A minibinder for the DUF3194 protein of Ignisphaera aggregans

Our target was a DUF3194 domain-containing protein from Ignisphaera aggregans. Its site offered exposed strand edges, rich in charged side chains, beside helices with hydrophobic patches. Every structure and binding effect here was a computed estimate that only experiments could confirm.

The target sequence was: MPGEKNKKYKEFIGLDLKFFSDENIIEIIKIIENSIRNDLNQILGLRSDEYTITVGVEVDEELRISIDLDVKAYLHGKINLYDILDKVIDHAFNTVKIYLKQFTRRNKITNSHSKEYNNFDT

The starting minibinder, 65 residues long, was: SNRRRFLLELDAPGGYNDDPDAPPEWVALTVRIVGGRPTVGVELSPNARPLARVLERVMRAVLAQ

Here is the predicted structure of the unmutated complex.
């Protein structure tokens, strides 16, 4: 199925990328690779030769991060596989967003604010 | 296929282009990791071309560990 399970998220978190550098782009990619590798190993027992991760990072007027995850191993219960892969990718994005909070303009917002905003309501 | 592709777009209103006649600058880095071995592709806007080669070399060095 061409383009199967493509998802696009657009979120407003108030990033200031004025001082963003190639080191930050590299760190985003490392965070994603490490998160996916650990999750695939813990949840599915996969080794690194059983999948391919492609990470794209584009920096312009937006920060665009793409994750393309291709699992090559045969797995029982393939219906659960898609749900697991979605959760693995979402977890990697969430970890990146935590890293990116240091670059937000809203650092002055008080910590007394509740943790109800798990999904970045805007 | 067991393939998933997700895109996350985050707002970045961090600075206006103070030269509206200049073409937009952008950097795109693609890393493909197969069997734990990274392959790096770098694409830049035409006005940022020298940076692409630097980023590609840095990414290869960092991910080859």

The binder paired its first and second strands with target strands and laid its helix against a target helix. At each step, a script edited the best binder so far, which I'll call the parent sequence, and the variant was compared with it.

We began with Ala12→His/Ala28→Met, and for this variant predicted binding deteriorated. In the loop after the first strand, Ala12 had rested against target Leu17 and Glu62. Histidine also reached target Leu15 and hydrogen-bonded to the backbone of Glu61 and Glu62, but neighbouring binder Asp11 lost its bonds to target Ile13 and Gly14. Position 28, on the second strand, still touched target Glu58. Disturbing the loop may have been costly, though neither edit was tested alone.

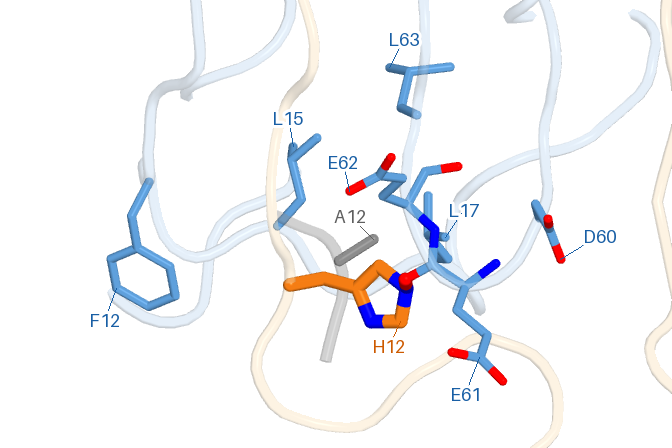
Ala12→His near target Leu15, Leu17, Glu61 and Glu62, with the old side chain gray, the new one orange and target residues blue. These views use one predicted model apiece and draw its polar contacts as dashes; only those that persist from model to model count as bonds in the text.

The Glu9→Asn substitution reduced predicted affinity. On the first strand, glutamate had formed salt bridges with target Lys8 and Arg64 and lain against Lys10. The shorter, neutral asparagine kept the backbone pairing but touched only Arg64 among those partners, suggesting that this basic patch favored a negative charge.

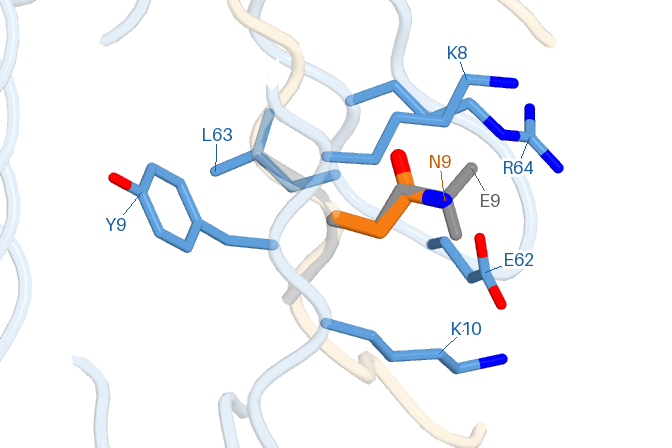
Glu9→Asn beside target Lys8, Lys10 and Arg64.

The Tyr16→Arg change helped modelled binding. This loop tyrosine had had no stable partner on the target. Arginine reached target Leu17 and Val59, hydrogen-bonded to the backbone of Phe20 and formed a salt bridge with Asp22, while binder Asp18 paired with target Lys18. A long side chain with a positive tip apparently anchored the loop, and this variant became the parent sequence.

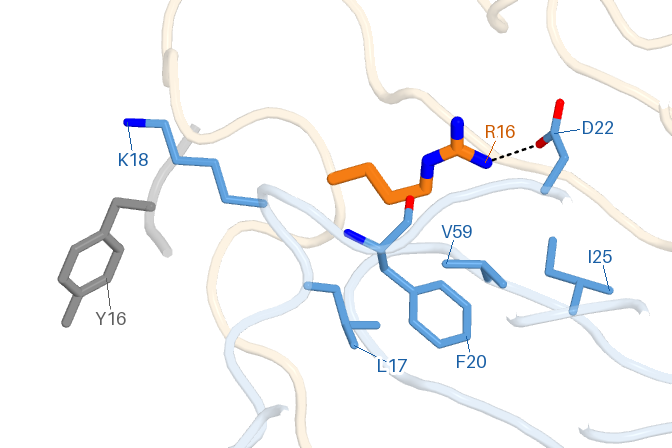
Tyr16→Arg near target Leu17, Phe20, Asp22 and Val59, with the old binder laid onto the new pose.

Next came Leu8→Arg, and computed affinity went sharply down. On the first strand, leucine had nestled among target Tyr9, Glu11, Phe93 and Lys97. Arginine gained salt bridges to target Glu11 and Asp90, but brought its charge close to Lys97. The new pairs probably could not repay the cost of putting a charge into a partly aromatic pocket.

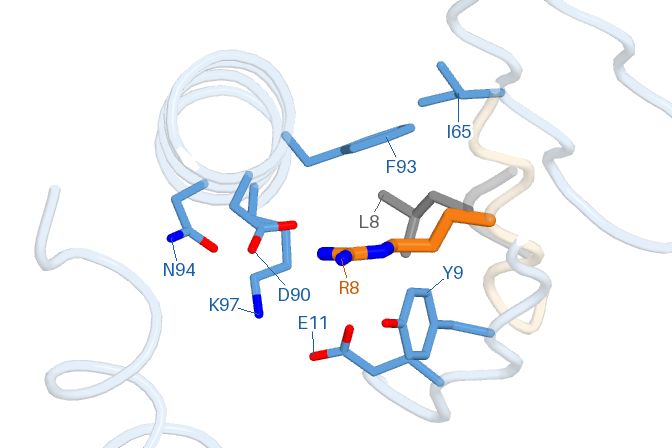
Leu8→Arg among target Tyr9, Glu11, Asp90, Phe93 and Lys97.

For predicted binding, Glu9→Arg was strongly detrimental. Reversing this first-strand charge traded a salt bridge with target Lys8 for one with Glu62 and placed arginine near positive Lys10. Binder Asp11 also lost its hydrogen bonds to the target loop from Ile13 to Leu15. Like the asparagine result, this pointed to a preference for an acid here.

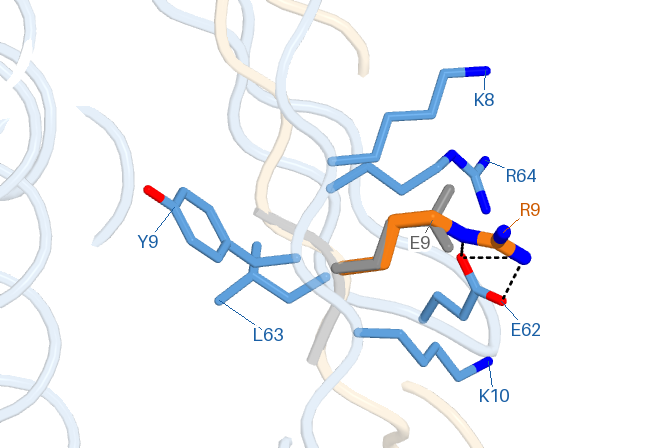
Glu9→Arg beside target Lys8, Lys10, Glu62 and Arg64.

For the Asp11→Gln variant, binding was predicted to deteriorate. At the end of the first strand, aspartate had hydrogen-bonded to the backbone of target Ile13, Gly14 and Leu15. Glutamine gave up those bonds for one to target Glu62. The short carboxylate seemed the better fit for that loop's backbone amides.

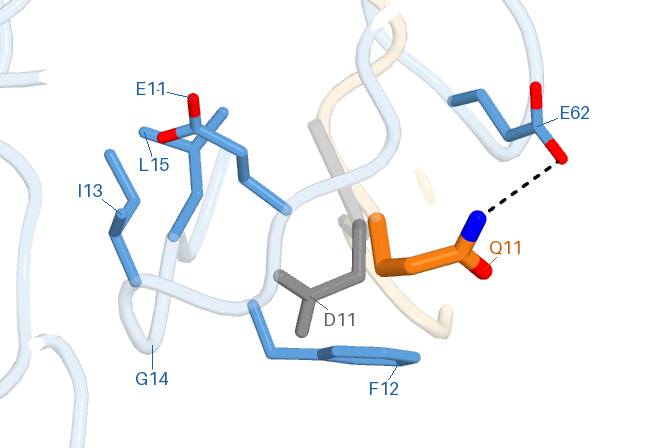
Asp11→Gln near target Ile13, Gly14, Leu15 and Glu62.

The Val54→Glu substitution was roughly neutral for computed affinity. On the binder helix, valine had touched target Asp22, whereas glutamate found no lasting contact. Binder Leu55 meanwhile gained contact with target Ile26, perhaps offsetting the loss. The edit was not kept.

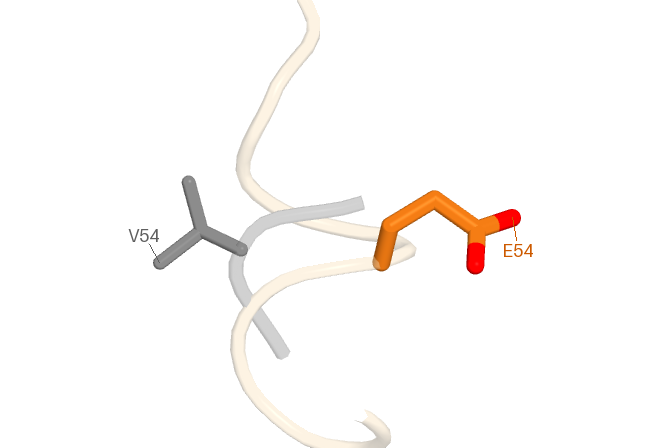
Val54→Glu, with the old binder laid onto the new pose and no target residue close enough to draw.

With Arg4→Glu, predicted affinity fell steeply. Early in the first strand, arginine had lain against target Tyr82 and Leu85 and formed a salt bridge with Asp86. Glutamate preserved that packing and the backbone bond to target Leu69, but faced Asp86 with a like charge. Turning attraction into repulsion was the likely cause.

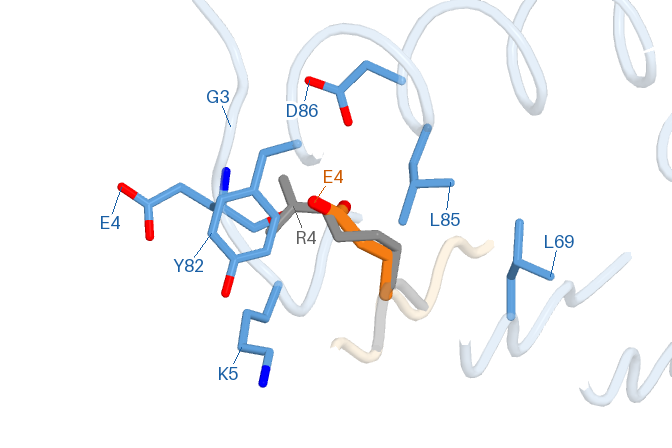
Arg4→Glu beside target Tyr82, Leu85 and Asp86.

For modelled binding, Val58→Phe was about neutral. Both side chains reached from the binder helix to target Ile26, so the larger ring found no new partner, and binder Asp11 lost bonds to target Gly14 and Leu15. The position seemed to tolerate bulk without rewarding it, and the parent sequence stood.

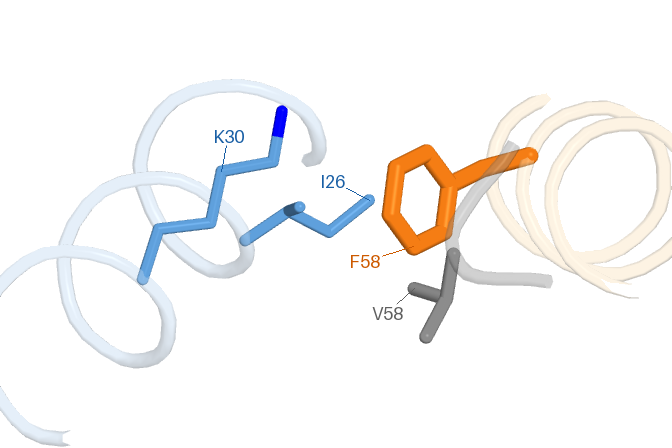
Val58→Phe near target Ile26 and Lys30, with the old binder laid onto the new pose.

For the Leu7→Glu/Ile33→Val variant, predicted binding improved. On the first strand, Leu7 had touched target Lys8 and Ser66, and glutamate now formed a salt bridge with that lysine. On the second strand, position 33 left target Glu33 and Ile53 to pack and pair its backbone with Tyr51. Either the charge match or the shifted pairing could have helped, and both edits entered the parent sequence.

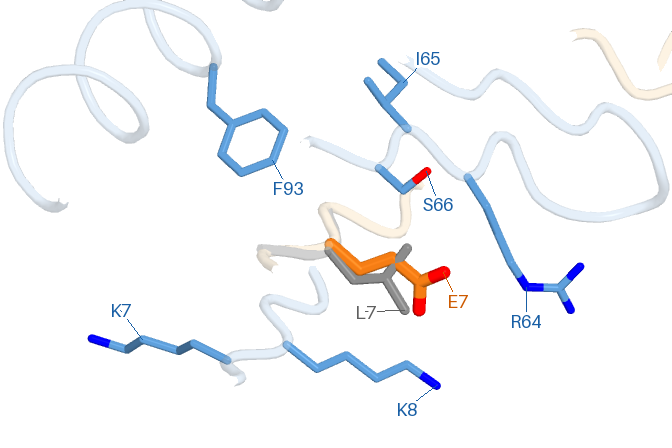
Leu7→Glu near target Lys7, Lys8 and Ser66.

The Glu7→Arg substitution then reduced expected affinity. Arginine kept the backbone pairing with target Lys7 and Tyr9, but lost the salt bridge to Lys8 and leaned on Ser66 instead. That argued for an acid over a base here, without settling which edit had driven the previous step.

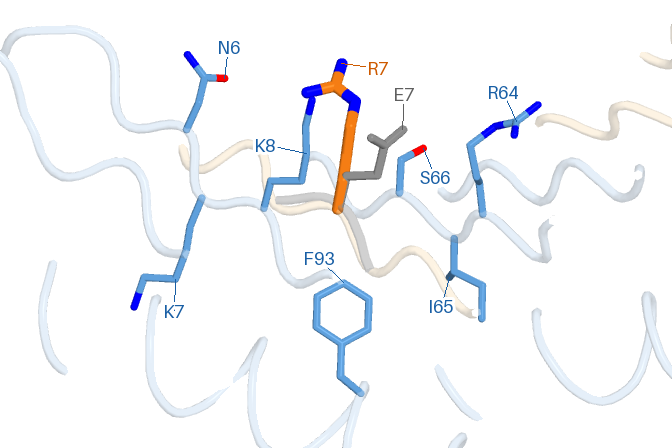
Glu7→Arg near target Lys8, Arg64 and Ser66.

The Ala12→Arg/Glu25→Ile change badly hurt predicted binding. Loop residue Ala12 had touched target Leu17 and Glu62, while second-strand Glu25 had paired its backbone with target Val59. The variant could not be placed reliably on the target, so there were no new contacts to interpret. Both variants that enlarged position 12 fared worse, but each carried another edit.

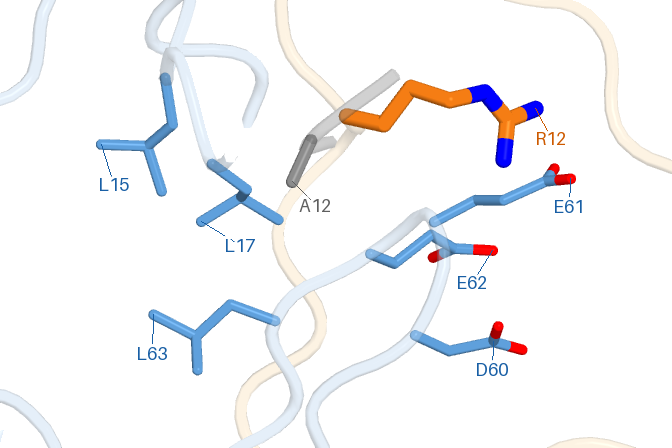
Ala12→Arg with target Leu17, Glu61 and Glu62.

Pro24→Trp/Ala28→Gln sent computed affinity far down. Just before the second strand, proline had rested on target Glu58 and Asp60, and tryptophan retained only Asp60. Ala28 had merely grazed target Val55 and Gly56, whereas glutamine settled against Gly56. Farther away, binder Arg3 lost backbone bonds to target Gly3 and Lys5. Losing proline's rigidity may have mattered, though the edits could not be separated.

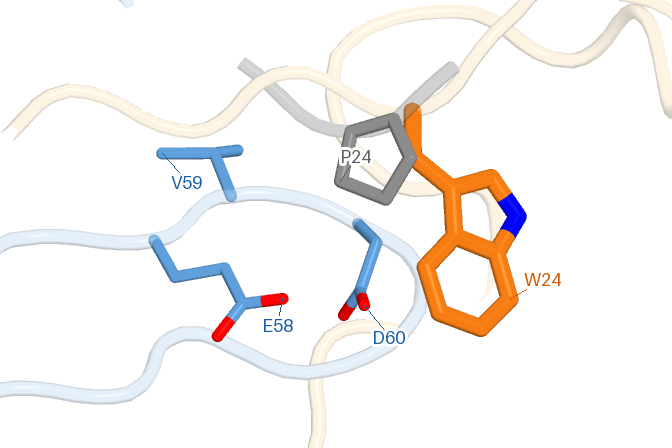
Pro24→Trp beside target Glu58, Val59 and Asp60.

For predicted binding, Trp26→Phe/Gln65→Trp was essentially neutral. The smaller ring on the second strand still lay against target Glu58. At the binder's C-terminus, tryptophan replaced a hydrogen bond to target Arg37 with packing against the same residue. These looked like even trades, and neither was carried forward.

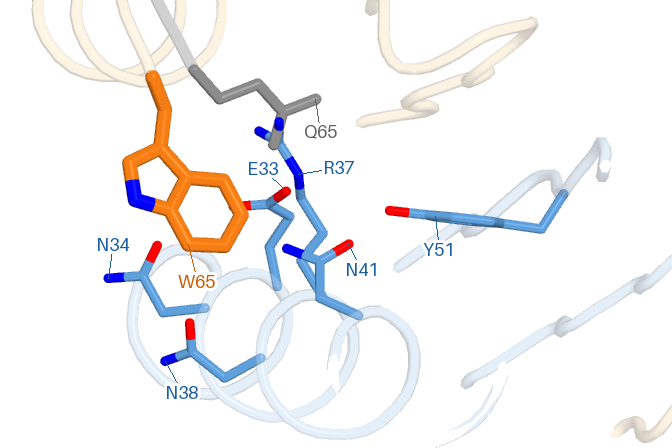
Gln65→Trp near target Asn34, Arg37 and Asn38.

For the Arg4→Tyr variant, modelled binding deteriorated greatly. Tyrosine still packed against target Lys5, Tyr82 and Leu85, but lost the salt bridge to Asp86, and binder Asn2 lost contact with target Leu81 and Tyr82. Taken with the glutamate result, this suggested that packing could not replace the positive charge at position 4.

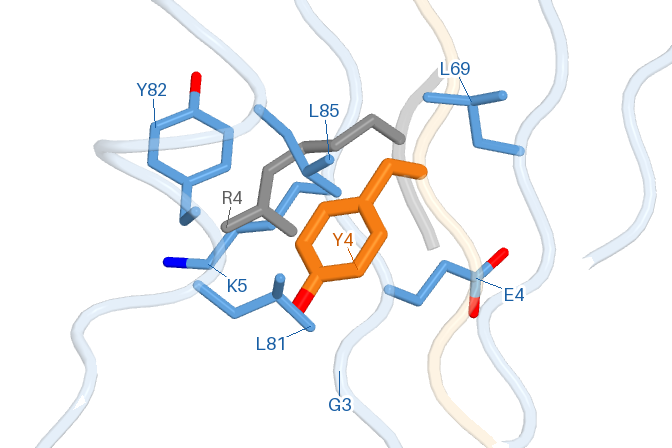
Arg4→Tyr among target Lys5, Leu81, Tyr82 and Leu85.

The Leu44→Ser substitution greatly enhanced predicted affinity. This position lay on the binder's third strand, where neither side chain made sustained contact with the target. Elsewhere, binder Arg4 and Arg5 gained contacts with target Asn6, and Arg5 with target Lys5, while binder Arg3 lost backbone bonds nearby. The effect may have been indirect, and the contacts did not explain its size. Serine joined the parent sequence.

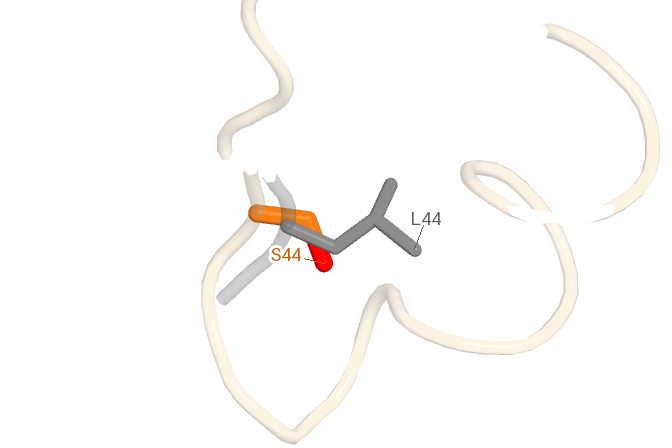
Leu44→Ser, with no target residue close enough to draw.

The Arg3→Gly/Arg16→Ile change severely hurt computed binding. On the first strand, glycine lost the salt bridge to target Asp68 and only brushed the surface. In the loop, isoleucine kept contact with target Val59 but gave up Phe20, Ile25 and the salt bridge to Asp22. That fitted the earlier gain from Arg16, although glycine could also have loosened the strand.

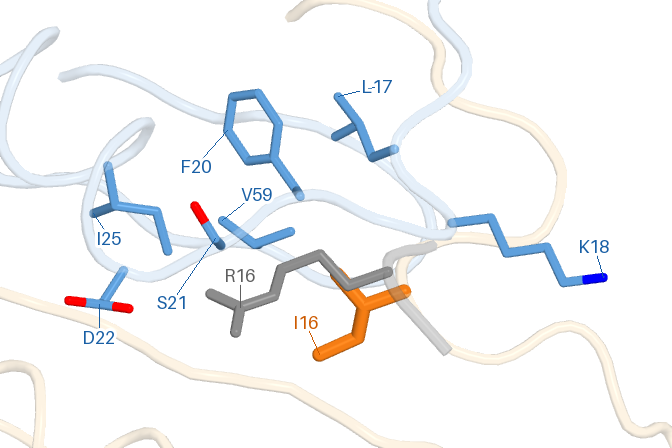
Arg16→Ile near target Phe20, Asp22, Ile25 and Val59.

The best design therefore carried Leu7→Glu/Tyr16→Arg/Ile33→Val/Leu44→Ser. It was predicted to bind far better than the starting design, with a confidently modelled interface.

Its sequence was: SNRRRFELELDAPGGRNDDPDAPPEWVALTVRVVGGRPTVGVESSPNARPLARVLERVMRAVLAQ

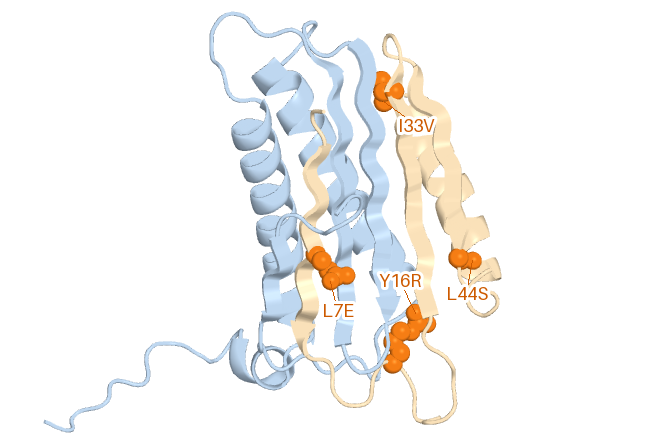
The whole final complex, with the target pale blue, the binder pale orange and the side chains that differ from the start as orange spheres.

So what did this target want? The predictions favored a binder that paired its first two strands with the target's and matched the charges alongside. That meant arginine at binder position 4 for target Asp86, and glutamates at 7 and 9 beside target Lys8, Lys10 and Arg64, although the Glu7 salt bridge was absent from the final model. They also favored leucine at 8 against target Tyr9 and Phe93, a short aspartate at 11 for the target's loop backbone, and arginine at 16 reaching target Phe20 and Asp22. Serine was preferred to leucine at 44 for reasons that remained unclear, while valine at 33 was never tested alone.

The binder helix covered target Ile26 and Ile29 with hydrophobic side chains, yet tolerated the edits at 54 and 58. The predictions disfavored reversing or removing the matched charges, putting arginine at 8 and, less certainly, adding bulk at 12 or 24. A new salt bridge was not enough by itself, since the charge also had to suit the residues around it.